Student: The target is a MarR family DNA-binding transcriptional regulator from Flavobacteriales: MSNSKAEEKIDFSIRHAWHKISRMYNQKASVHDMTISIGFILLIVDKEGTPSTQLGPRMGMEPTSLSRTLKTMETRGLIYREADKLDKRKVLIFLTPAGVEQRRLAKNVVLEFNEKLYDRIPKGKLKVFFEVMDKIDLTVEEELRNMIRFF

The starting minibinder is: MTENEKKALEFLAYAYQAKDLIVKHKKMNEDDKDANEVYSQILDLLKEQQKRYDYLKARGKATDQQALLIDVFADLASSQLVKIQLNRAFKE

All structures and binding effects here are computed predictions, not measurements.

What happens to binding of the target when the binder carries A15F and F73I?

Tutor: Predicted binding deteriorates sharply. Binder A15, in helix 1, rests against target F150, while F73, in helix 3, meets target I148 and F150. Neither replacement keeps a steady contact, and binder Y16 and K19 also lose F150. The pair probably disrupts the fit around that ring. The starting design remains the current lead.

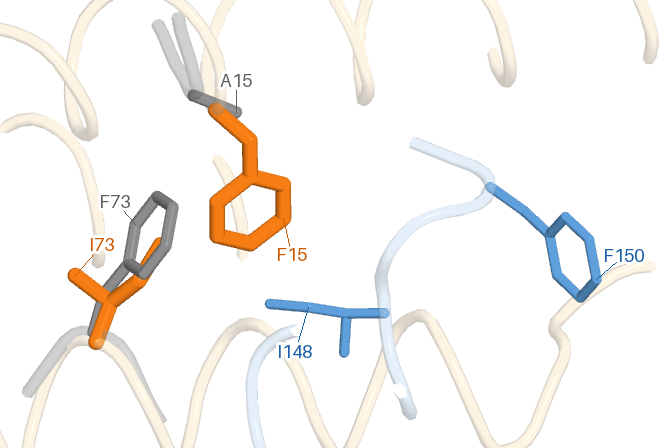
A15F and F73I near target I148 and F150, with old side chains gray, new ones orange and target residues blue. In every panel, a dashed line is a polar contact in that particular model; only those that persist from model to model count as bonds in the text.

Student: Would L12D with L81Y help or hurt the interaction?

Tutor: Help, according to the prediction, and this variant becomes the current lead. In helix 3, binder L81 lies against target R58, whereas tyrosine reaches target I44, Q54 and M59 and hydrogen-bonds to Q54. Binder position 12 largely lets go of target F150. The tyrosine plausibly suits this partly polar patch, but neither mutation can be credited alone.

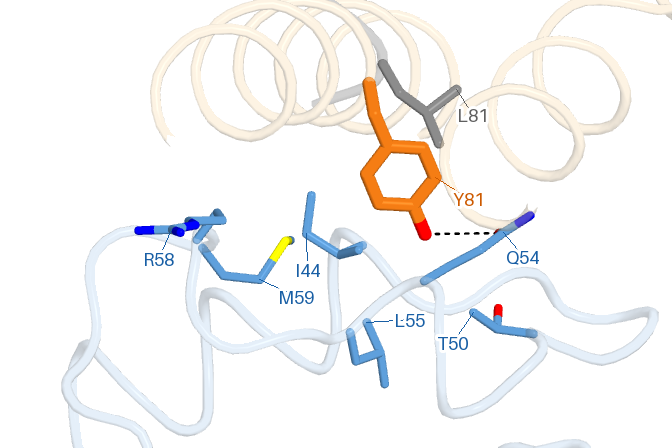
L81Y among target I44, Q54, R58 and M59.

Student: Explain what S40D and D75T do to binding.

Tutor: They enhance predicted binding, and both are carried forward. In helix 2, binder D40 keeps serine's hydrogen bond to target Q54 and adds packing against it. Binder T75 gives up aspartate's salt bridge to target R58 and only grazes the surface. A closer fit at Q54 may outweigh that loss, though the two effects aren't separated.

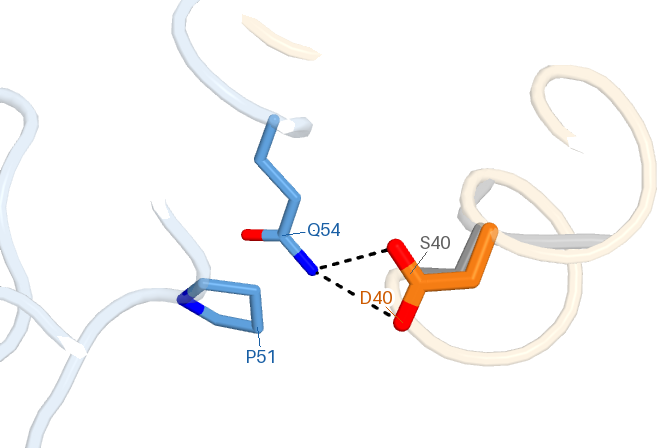
S40D beside target P51 and Q54.

Student: Does L86V with A89D leave binding unchanged?

Tutor: No, predicted binding goes down steeply, so neither is kept. Binder L86 sits against target F40, L43 and I44, and binder A89 also touches L43. The variant has no reliably modelled bound arrangement, so its contacts are unknown. Shortening the leucine while putting a charge beside this hydrophobic patch may be the cause.

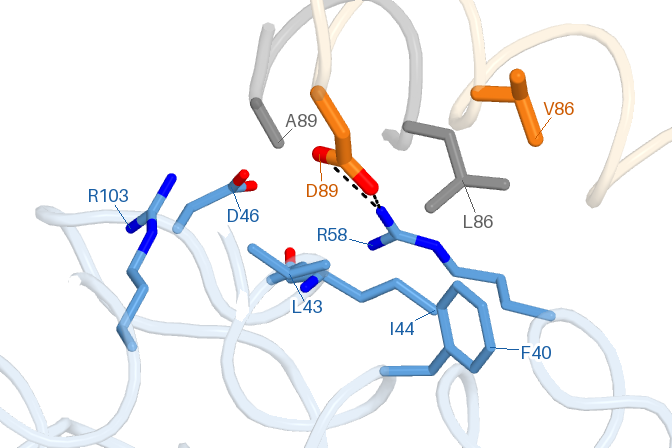
L86V and A89D with target F40, L43, I44 and nearby residues.

Student: What happens when the binder carries Y16W and D71W?

Tutor: Binding is expected to stay about level, and the current lead stands. Binder W16 touches target F150 and F151, as the tyrosine does. Binder W71 trades a salt bridge with target R58 for packing against R58 and L144. That may be a roughly even exchange.

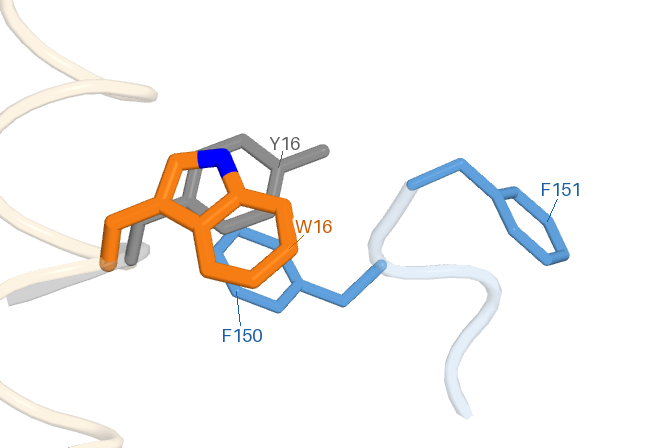
Y16W beside target F150 and F151.

Student: Would Q65Y with V72Q help or hurt?

Tutor: Hurt, by the prediction, so both are dropped. Binder Q65 hydrogen-bonds to the target backbone at M147 and R149; tyrosine bonds at F150 instead and lies along I148 to F150. Binder Q72 retains valine's neighbours, target L144 and I148. A polar amide could be costly against those hydrophobic side chains, although either mutation may be responsible.

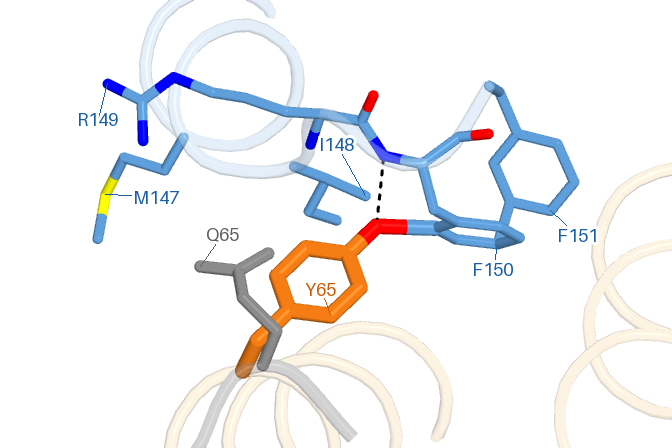
Q65Y alongside target residues M147 to F151.

Student: Explain what L69T does to binding.

Tutor: It enhances predicted binding and joins the current lead. Threonine, in helix 3, touches target I148 and F150 just as leucine does. The gains lie elsewhere: binder D12 forms a salt bridge with target R149, and binder D12 and F73 settle against F150, though binder Y16 loses target F151 and Q65 its bond to R149. The smaller side chain may let this target loop seat better.

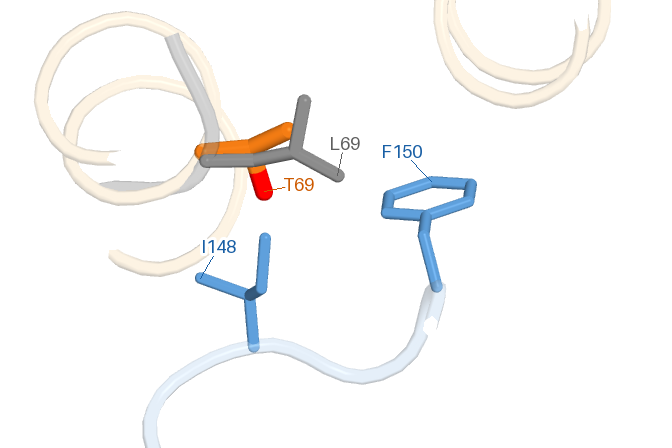
L69T next to target I148 and F150.

Student: Do D20E and Y81W leave binding unchanged?

Tutor: Yes, essentially unchanged in the prediction, and neither is adopted. Binder position 20, in helix 1, makes no lasting target contact with either side chain. Binder W81 preserves the hydrogen bond to target Q54 and spreads onto I44, T50 and L55, without evident benefit.

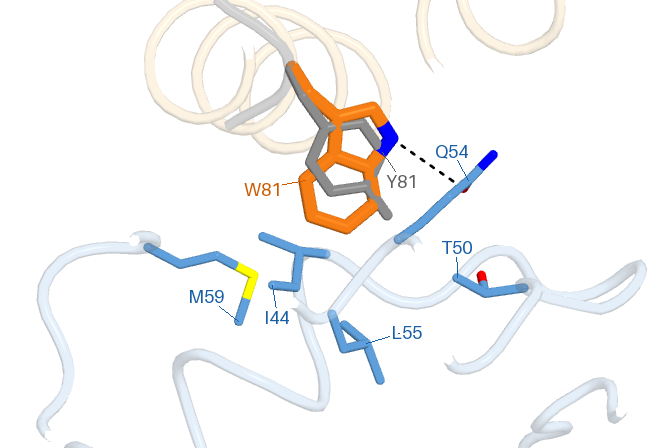
Y81W among target I44, T50, Q54, L55 and M59.

Student: What happens to binding with D12Y and A15L?

Tutor: It is predicted to deteriorate, so the current lead stays. Binder Y12 loses aspartate's salt bridge to target R149 and its contact with F150. Binder L15 still touches F150, but binder T69 and F73 no longer do. Both the missing charge and the extra bulk could contribute.

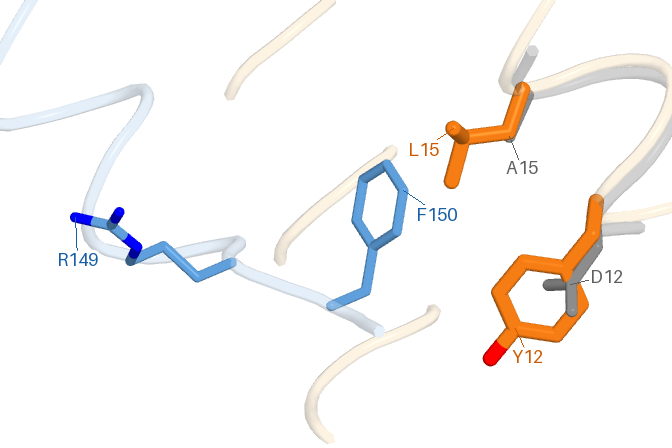
D12Y and A15L near target R149 and F150.

Student: Would A15F alone help or hurt?

Tutor: Hurt, the prediction says, and alanine is retained. The new ring touches target F150, but binder Y16 and T69 lose that residue, and binder D12 loses its salt bridge to target R149. Alanine probably leaves room for the target loop to reach these neighbours, which fits the other variants that enlarge position 15.

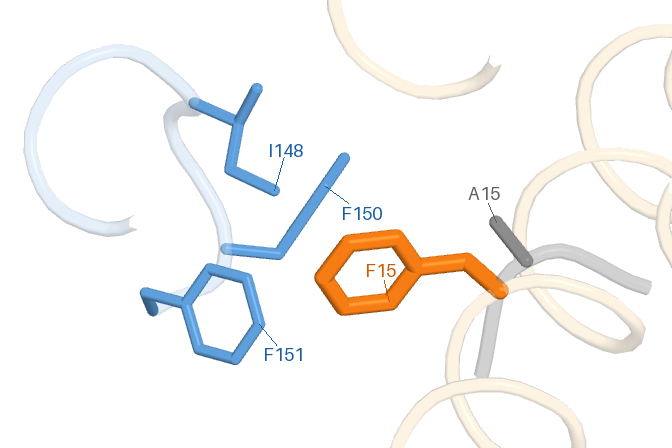
A15F with target I148, F150 and F151.

Student: Explain what T75I does to binding.

Tutor: It leaves predicted binding about the same and isn't kept. Threonine and isoleucine both merely brush target R58 and L144, so the more hydrophobic side chain seems to find little to bury itself against.

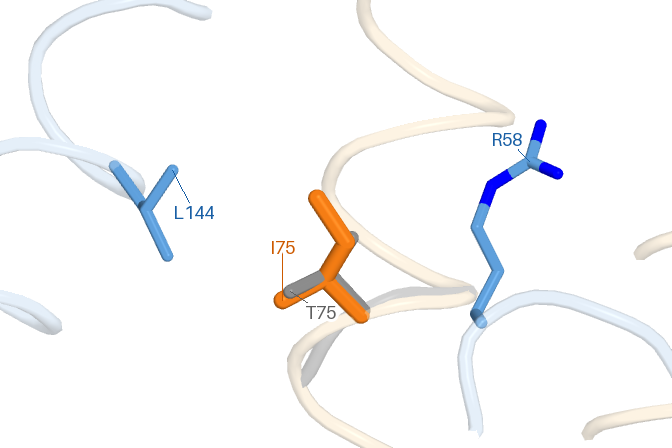
T75I near target R58 and L144.

Student: Does Y81W by itself leave binding unchanged?

Tutor: Yes, computed binding is about the same, so tyrosine stays. Both rings hydrogen-bond to target Q54 and lie against Q54 and M59. Tryptophan again adds target I44, T50 and L55, and the contacts don't explain why that brings no gain. Tyrosine may already supply what matters here.

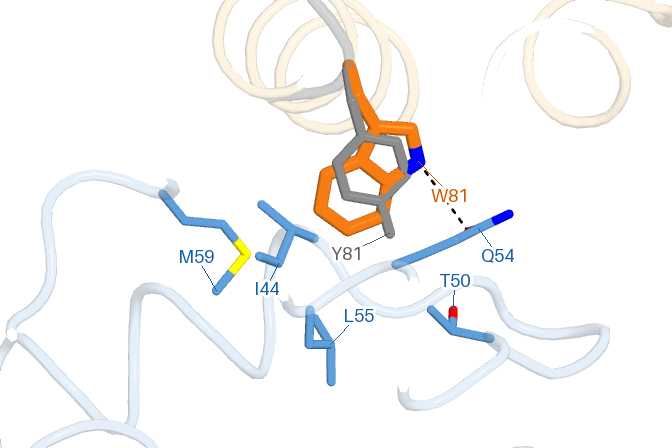
Y81W with target Q54 and M59, alongside I44, T50 and L55.

Student: What happens when the binder carries Q65Y and Q85Y?

Tutor: Predicted binding deteriorates greatly, and the current lead holds. Binder Q85, in helix 3, hydrogen-bonds to target D46 and the backbone of I44; tyrosine loses that backbone bond. Binder Y65 moves its bond along the target backbone from M147 to R149, and binder D71 loses its salt bridge to target R58. The rings probably fit these sites less well than flexible glutamines, though the blame can't be divided.

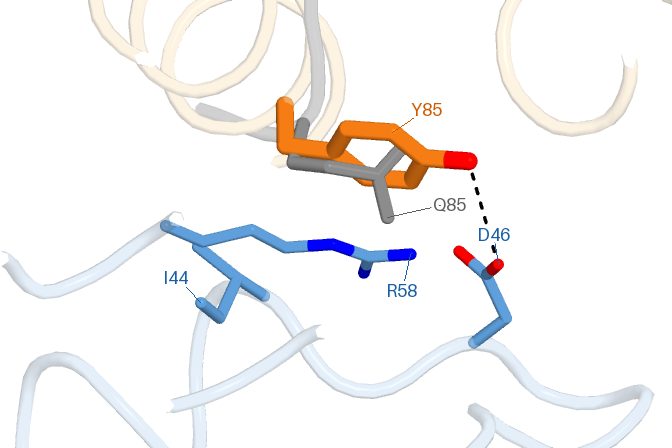
Q85Y near target I44, D46 and R58.

Student: Would L76K help or hurt the interaction?

Tutor: It is predicted to hurt, so leucine remains. Binder L76, in helix 3, rests against target E141 and F151. Lysine keeps F151, reaches target L144 and forms a salt bridge with E141, but also approaches the positive target R145. Repulsion and the cost of partly burying a charge may outweigh the new bridge.

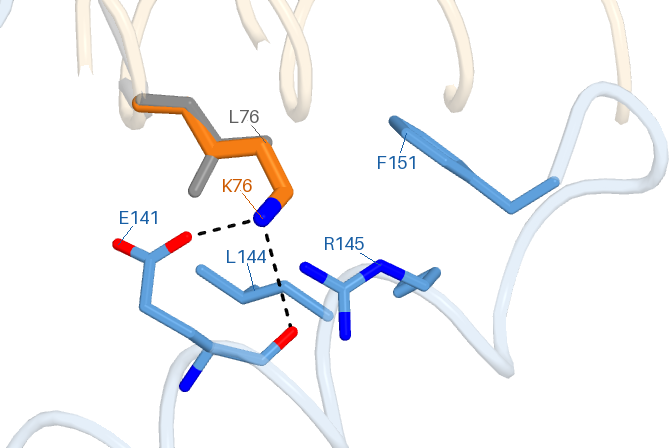
L76K among target E141, L144, R145 and F151.

Student: Explain what Y39H and T69Y do to binding.

Tutor: They impair predicted binding and are left out. In helix 2, binder H39 still touches target Q54 but lacks tyrosine's hydrogen bond to its backbone. Binder Y69 keeps target I148 but exchanges F150 for F151. Despite some new contacts elsewhere, binder Y16 and F73 lose F150, and D12 loses its bridge to target R149. Bulk at 69 may displace the loop, though the lost hydrogen bond could matter too.

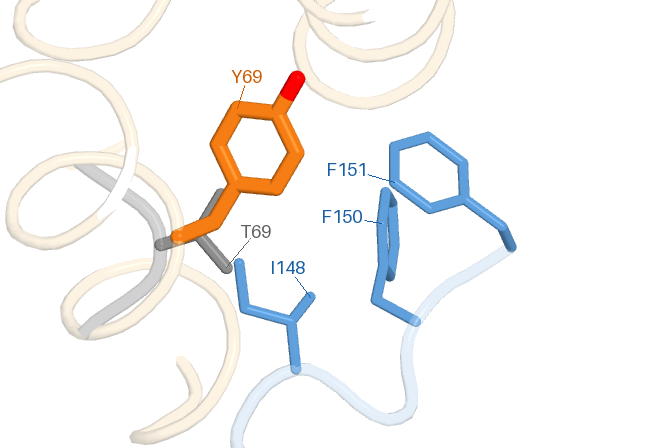
T69Y beside target I148, F150 and F151.

Student: Which design comes out best overall?

Tutor: The current lead, carrying L12D, S40D, L69T, D75T and L81Y. Its predicted binding is far better than the starting design's, and its interface is modelled with confidence.

Its sequence is: MTENEKKALEFDAYAYQAKDLIVKHKKMNEDDKDANEVYDQILDLLKEQQKRYDYLKARGKATDQQALTIDVFATLASSQYVKIQLNRAFKE

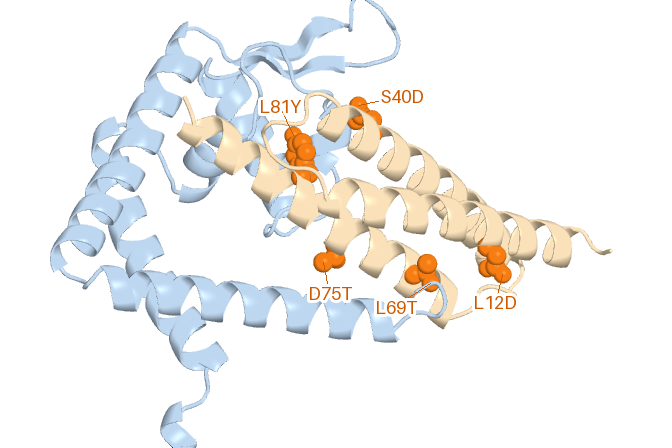
The whole final complex, with the target pale blue, the binder pale orange and side chains that differ from the start as orange spheres.

Student: What does this target want from a binder?

Tutor: The predictions favor room for the target's loop from I148 to F151. That means small side chains at binder positions 15 and 69, with aromatics at 16 and 73, an aspartate at 12 facing target R149, and nonpolar residues at 72 and 76.

Around target Q54, they favor side chains that both pack and hydrogen-bond: binder Y39, D40, and tyrosine or tryptophan at 81. Near target L43 and I44, they favor binder Q85 for its backbone hydrogen bond and hydrophobic L86 and A89, with the untested F90 also covering L43. Several of these preferences rest on paired mutations and are tentative.

The predictions argue against crowding target F150, placing polar or charged groups on hydrophobic patches, and adding a positive charge beside target R145. Extra contact from a larger side chain is not enough by itself, especially when its neighbours lose theirs.